The starting design is an 85-residue helical minibinder that rests its second and third helices, and the loop between them, against a response regulator from Microvirga massiliensis. Every structure and binding effect described here is computed, not measured.

Target, possibly a single domain of the protein: MLAKSRVLVAEDEPLTALDIAATIRENGGEVLGPAAGVSEALDLVAGSQVDGAILDCKLRDGEITPVAEALLGRDVPVVLHTDRPMPLRLQGHANELPLFHKPTGSFVLARRPAQCILEEQTRRSVTMSPLQPSGRW

Starting binder: SEERRRRLRREALEEAGRKAQRLAERAERSGSREVRELAPEAHFMIRIFARLAPALGDVDERMIRRALDQFERLAERFEREVARQ

In silico complex, binder last:
């Protein structure tokens, strides 16, 4: 059996974080975190193999930019899941950063970001294919 | 002990789930639209807590506490809306 895909979740809203984490586990992935802060997420990136990431653009201690840059520098697929604009420094990477907008005023399970990152892990294990709804991989 | 802490967390989630179920039922029976509109959030929490219970060892304790705090804030909102009626 191949090792489980290890997916970092960085999200400081607790129910959203737990929803995403549950969806990853239910699809056979392993969750790193969820991390509620940038410093915590950076520690996980430094201390663990990360195969994919679902990141909010802003956490309680700052913008997600250093986490995203570290992962992109390691050729790790990253998906943004946020109700905030993409940080300015990440806009040059927009082709590498699919973005899913959080809904407002509803309590909907956030399945799409988890599905997107796990589907990308499958594509990379077979062959590189172009593919995403709001950016290019 | 880690086993004791995990048991206490499970018990807290189960209690919060029961309270959320009772809140949803009270909200759904209310004559007030503002109160009834709190039920979907309670149902969402019930579903998340149920999905979290079998995975407690995989989740940071601080995130669990923040989720329980979020339920307590919903319960406070519920009582405030009821008091306005």
């Amino acid at each position: 059996m191949l090792a489980k895909s290890r997916v970092l979740v960085a999200e400081d809203e607790p129910l959203t974080a737990l929803d995403i984490a549950a969806t990853i586990r239910e699809n056979g992935g392993e969750v790193l975190g969820p991390a509620a802060g940038v410093s915590e997420a950076l520690d996980l990136v430094a201390g663990s193999q990360v195969d994919g990431a679902i990141l909010d653009c802003k956490l309680r201690d700052g913008e997600i930019t250093p986490v995203a840059e570290a992962l992109l520098g390691r050729d790790v697929p990253v998906v943004l899941h946020t109700d905030r604009p993409m940080p300015l420094r990440l806009q040059g990477h927009a082709n590498e950063l699919p973005l899913f907008h959080k809904p407002t005023g509803s309590f909907v399970l956030a399945r799409r970001p988890a599905q997107c990152i796990l589907e990308e892990q499958t594509r990379r294990s077979v062959t590189m294919s172009p593919l995403q709804p709001s950016g290019r991989w | 002990s880690e086993e004791r802490r995990r048991r206490l967390r499970r018990e807290a989630l189960e209690e919060a789930g029961r309270k959320a179920q009772r809140l949803a039922e009270r909200a759904e029976r209310s004559g007030s639209r503002e109160v009834r509109e709190l039920a979907p959030e309670a149902h969402f929490m019930i579903r998340i807590f149920a999905r979290l219970a079998p995975a407690l060892g995989d989740v940071d304790e601080r995130m669990i506490r923040r989720a329980l705090d979020q339920f307590e804030r919903l319960a406070e909102r519920f009582e405030r809306e009821v008091a306005r009626q």

The target's L15 and L18 form a hydrophobic center, covered by the binder's F44, M45, I48 and L52 from helix 2, V59 from the loop and M63 from helix 3. To one side, binder E41 and F44 lean on target F107. Polar contacts ring this patch: binder R51 makes salt bridges to target D19 and E26, while binder R66 and Q70 hydrogen bond to the target's D12 backbone and E13, respectively.

Trial 1 combines L8R in helix 1 with A50G in helix 2, and is superior to the start by the score. Neither position holds a steady target contact before or after. In the loop, the backbone hydrogen bond to target R25 passes from binder D58 to A55, and binder D60 gains a backbone-to-backbone bond with target G33. The benefit may be indirect and cannot be assigned to either swap. Both carry forward in the new incumbent.

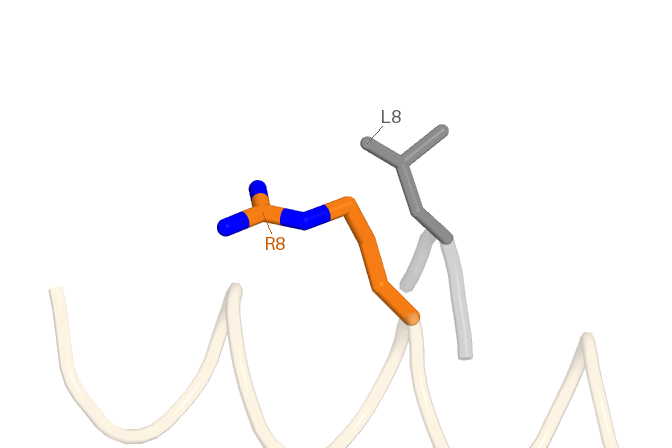
The L8R site, with the old side chain gray and the new one orange; target residues, blue in close-ups, are too distant to appear here. Only one of the repeated predictions is pictured each time, with dashes for its possible hydrogen bonds; only those that persist from model to model count as bonds in the text.

Trial 2, E41R with R51G, is far inferior to the incumbent by the score. The variant has no reliable placement on the target. Glycine cannot supply R51's salt bridges or its hydrogen bond to target T23, a likely cost, although the charge reversal beside target F107 may contribute.

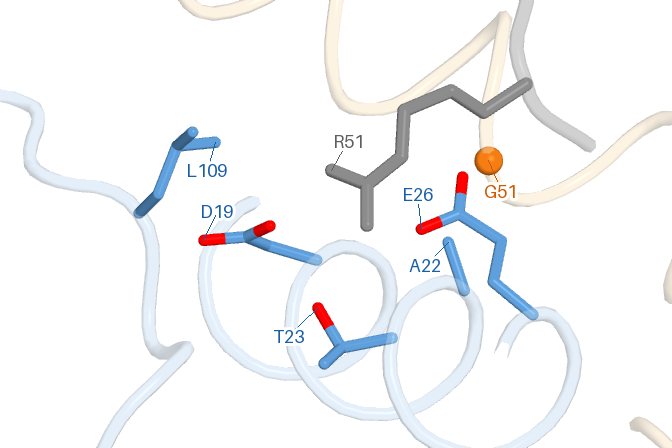
R51G, overlaid on the earlier pose, with target D19, A22, T23 and E26.

In trial 3, R51K alone proves far inferior by the score. The binder adopts another pose, with the lysine against target P14 and L15 instead of D19 and E26. Positive charge is apparently not enough; arginine's reach and broad guanidinium group probably let it engage several partners at once.

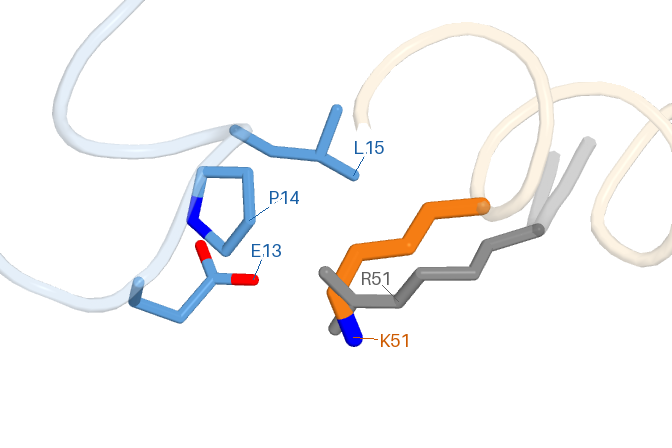
R51K with target E13, P14 and L15, the old binder superposed on the new pose.

Trial 4 puts D58L in the loop, and by the score it is much inferior. The aspartate only grazes target R25 and G33, yet the leucine variant cannot be placed with confidence. Such light contacts do not explain so large a drop.

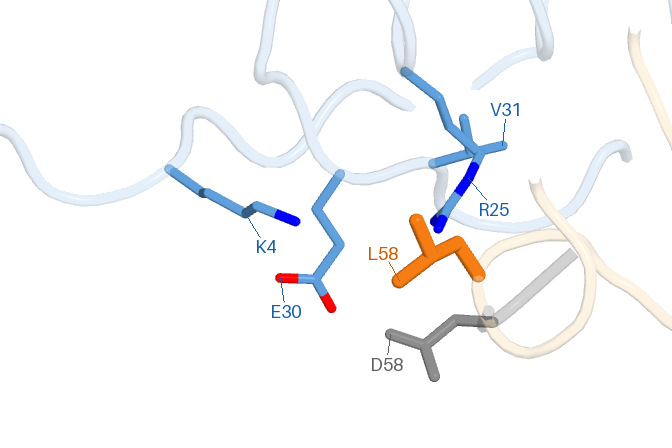
D58L, overlaid on the earlier pose, near target R25, E30 and V31.

F49Y and R66K make up trial 5, which is far inferior by the score. In the incumbent, binder F49 just brushes target L15, while binder R66 bonds to the backbone of target D12 and lies against P14. No dependable pose emerges after the swaps. Lysine may fail to reproduce that bond, but the added tyrosine hydroxyl could also be responsible.

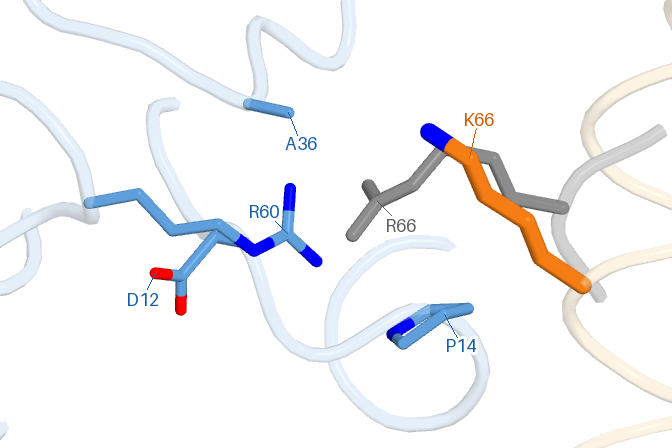
R66K beside target D12, P14, A36 and R60.

Trial 6 pairs R51K with D58Q and comes out far inferior by the score. The binder docks differently, its lysine forming a salt bridge with target E13 and touching P14 and L15, while its glutamine finds no steady partner. Since R51K alone also changes the pose, losing the arginine is probably sufficient explanation.

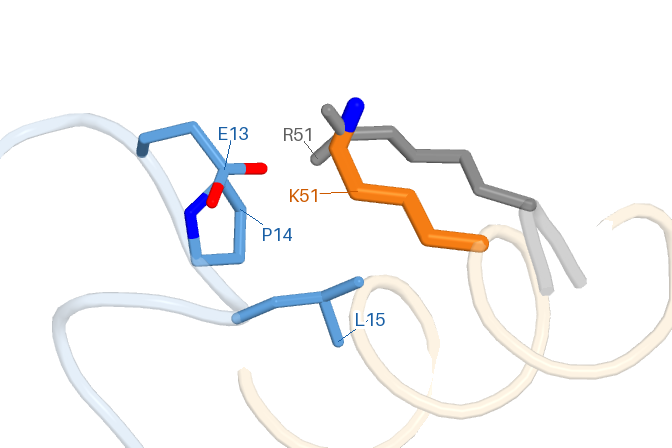
R51K near target E13, P14 and L15, the old binder superposed on the new pose.

With E41T and Q70D, trial 7 is inferior by the score, and by a wide margin. Binder E41 had rested on target F107, and binder Q70 had bonded to target E13 while touching L15; now the placement is uncertain. Aspartate is shorter than glutamine and trades a hydrogen bond donor for a negative charge, plausibly a poor match for that glutamate.

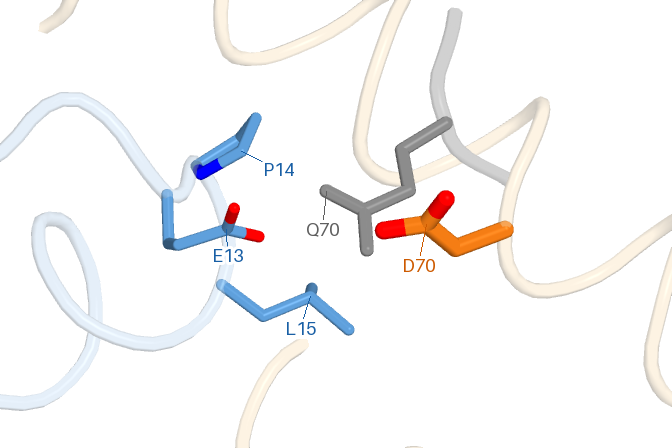
Q70D alongside target E13, P14 and L15.

Trial 8 introduces A24Y in helix 1, and the result is superior by the score. Neither alanine nor tyrosine contacts the target steadily, but binder A67 in helix 3 now meets target L18. The larger ring might adjust how the helices sit together, though the contacts do not establish a mechanism. A24Y joins L8R and A50G in the incumbent.

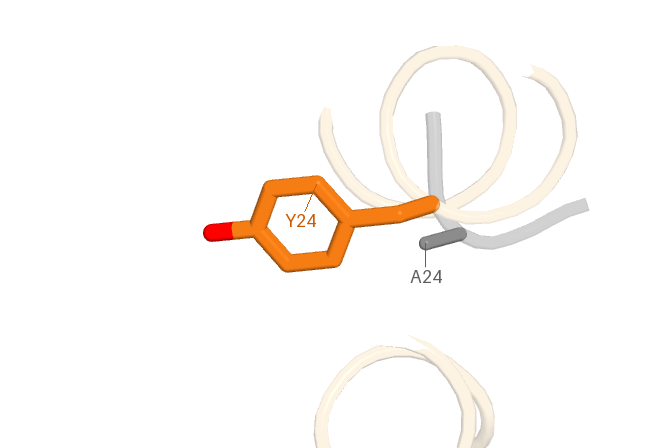
The A24Y site, with no target residue near enough to draw.

Trial 9, R66Y, is inferior to this new incumbent by the score. Tyrosine hydrogen bonds to target E13 in place of the D12 backbone and lies against P14 and L15. The pose slides: binder R47 gains a salt bridge to target D19, but binder E41 and F44 both leave target F107. The new contacts seem not to repay those lost.

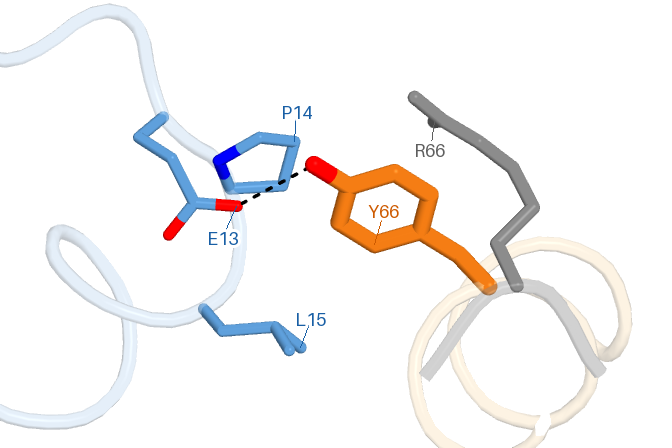
R66Y with target E13, P14 and L15, the old binder superposed on the new pose.

Trial 10 couples E41M with Q70D and is far inferior by the score. Methionine could in principle cover target F107 as the glutamate does, but the prediction settles on no trustworthy pose. Suspicion falls on Q70D, shared with trial 7, for putting an acid beside target E13, though neither trial isolates it.

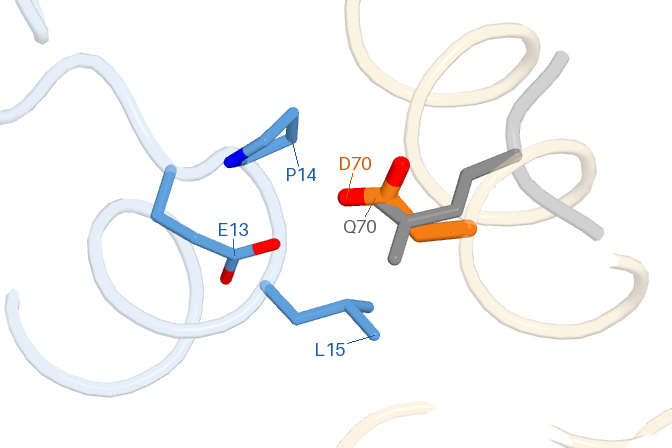
Q70D and the neighboring target residues E13, P14 and L15.

The loop swaps A55K and V59H leave trial 11 far inferior by the score. Binder A55's backbone bond to target R25 gives way to a lysine that scarcely reaches target E26. The histidine bonds to target R25, where valine had rested on V31, and binder D60 loses its backbone bond to target G33. Larger polar side chains may keep this loop from lying close.

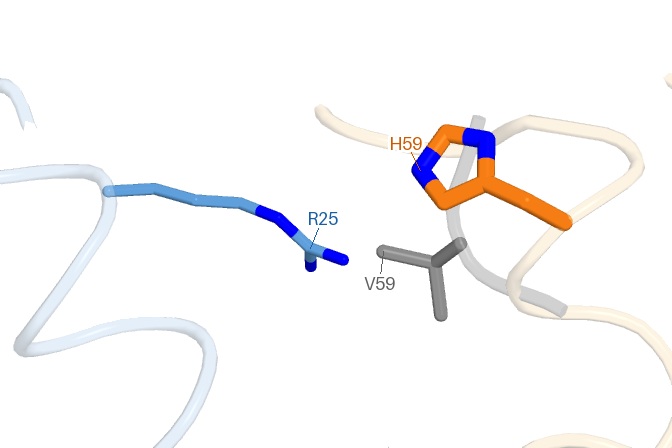
V59H with target R25, the old binder superposed on the new pose.

Trial 12 makes two swaps in helix 2, R47E and I48L, and is greatly inferior by the score. Binder R47 had touched target L109 near the like-charged R111, so an acid might seem suitable. Instead the pose changes and the glutamate pairs with target R60. The leucine meets target P14 and L18, where isoleucine covered L15, L18 and D19. Either swap could drive the move.

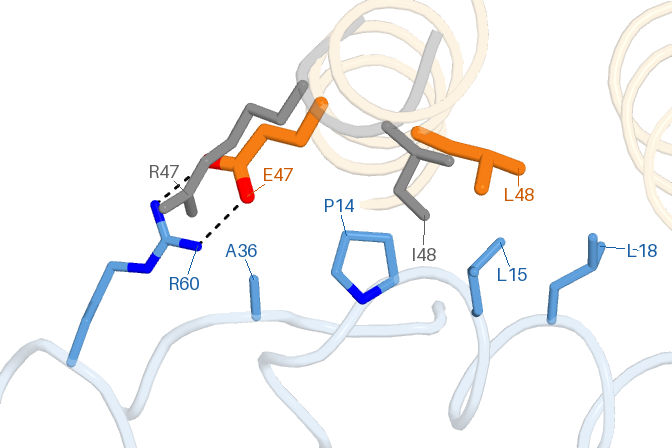
I48L and R47E with target P14, L15, L18 and R60, the old binder superposed on the new pose.

For trial 13, L23I and D58T give a design far inferior by the score. Binder position 23 has no steady target contact in either form. Threonine removes a negative charge near target E30 and only skims R25, but binder A55 loses its bond to target R25 and binder V59 comes off target V31. The aspartate may help shape the loop, although L23I could matter too.

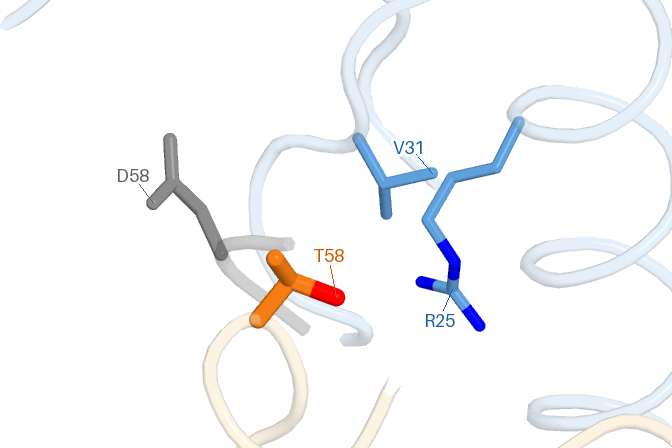
D58T near target R25 and V31.

Trial 14 takes I48L by itself, and it is far inferior by the score. Isoleucine sits centrally on target L15, L18 and D19, whereas the leucine variant has no convincing pose. The two are equal in size and similarly hydrophobic, so the fit probably depends on where the side chain branches.

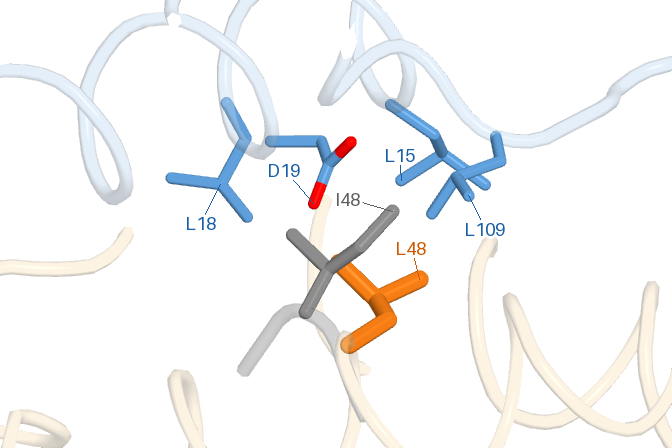
I48L among target L15, L18, D19 and L109.

By the score, F44L in trial 15 is much inferior. Phenylalanine spans target L15, F107, V108 and L109; leucine keeps only L15, and binder R47 also loses target L109. The broad ring appears necessary to join the central patch to the neighboring target loop.

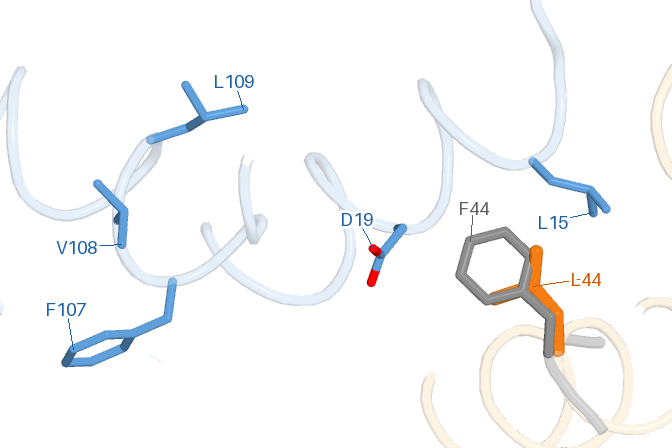
F44L with target L15, F107, V108 and L109.

Trial 16, M63L in helix 3, is far inferior by the score. Leucine retains target P14, A17, L18 and P34 but misses A36, and the binder's loop loses contacts with target R25 and V31. Methionine's long, flexible chain likely fits this hollow in a way that a branched one cannot without disturbing its neighbors.

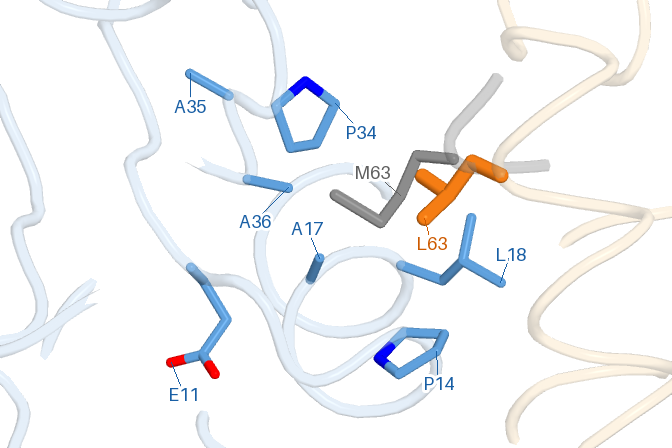
M63L among target P14, A17, L18, P34 and A36.

Trial 17 brings in R47Y and M63F, a pair far inferior by the score. Without a reliable pose, nothing can be said of what replaces arginine's contact with target L109 or methionine's around target P14 and P34. A rigid ring may be too bulky for the methionine site, but the tyrosine's share is unknown.

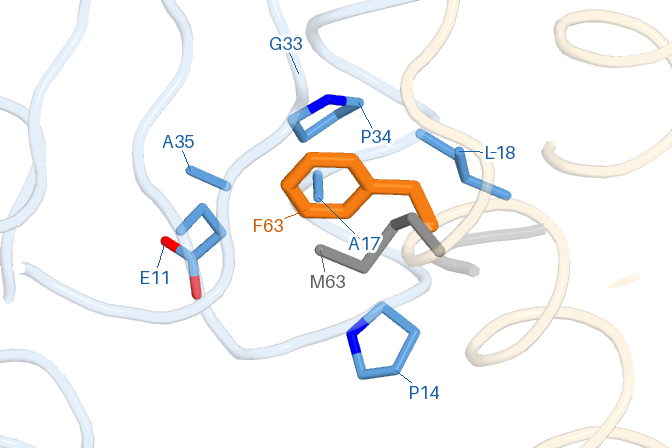
M63F, overlaid on the earlier pose, with target P14, A17, L18 and P34.

In trial 18 the swap is R66H, and the design is far inferior by the score. Like tyrosine, histidine bonds to target E13 instead of the D12 backbone, and the pose shifts so that binder E41 and F44 leave target F107. It touches target L15 but, unlike tyrosine, gives up P14, which may explain the larger penalty.

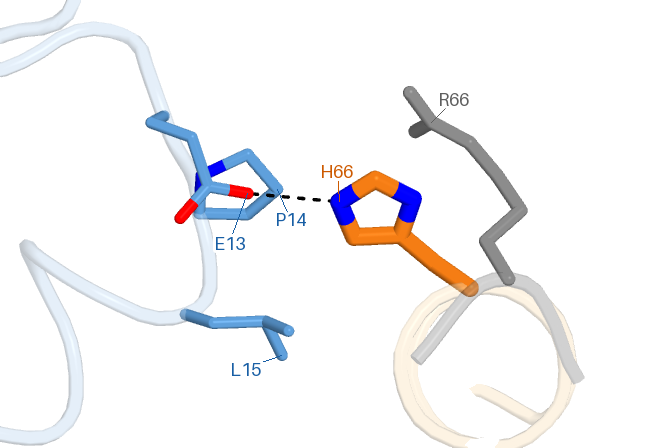
R66H with target E13, P14 and L15, the old binder superposed on the new pose.

Trial 19, E41L, turns out far inferior by the score. Leucine still rests on target F107, but elsewhere binder F44 loses target V108, binder I48 loses target L15, and binder R51 loses its salt bridge to target D19. Gains such as binder F49 on target L15 apparently do not compensate. Why this swap reaches so far is unclear.

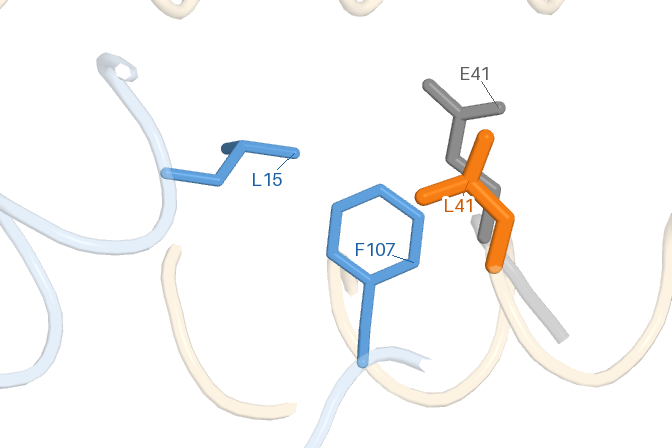
E41L with target L15 and F107.

The best design overall is the incumbent from trial 8, carrying L8R, A24Y and A50G. It is far superior to the start by the score, and its interface is predicted with confidence.

Final binder: SEERRRRRRREALEEAGRKAQRLYERAERSGSREVRELAPEAHFMIRIFGRLAPALGDVDERMIRRALDQFERLAERFEREVARQ

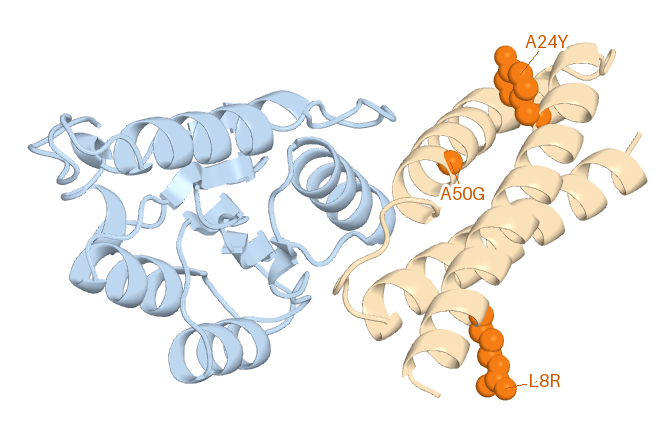
The whole final complex, with the target pale blue, the binder pale orange and the side chains changed by L8R, A24Y and A50G as orange spheres.

Against this target, the predictions favor a closely shaped hydrophobic center on the binder: an aromatic F44 linking target L15 to the F107 loop, a beta-branched I48 over target L15 and L18, and a flexible M63 between target P14 and P34. Around it they favor arginine at binder position 51 for target D19, T23 and E26, arginine at 66 for the target's D12 backbone, and probably a neutral hydrogen bond donor at 70 for target E13. Binder E41 is best retained, as is the loop with A55, D58, V59 and D60, which lies along target R25, V31 and G33.

The predictions disfavor even conservative swaps at the main contacts, including R51K, I48L and M63L, along with rings at binder position 66 and, less certainly, an acid at 70 or bulkier loop residues. The only gains come from positions with no steady target contact, so the modelled preference is to preserve the contacting side chains and vary the scaffold behind them.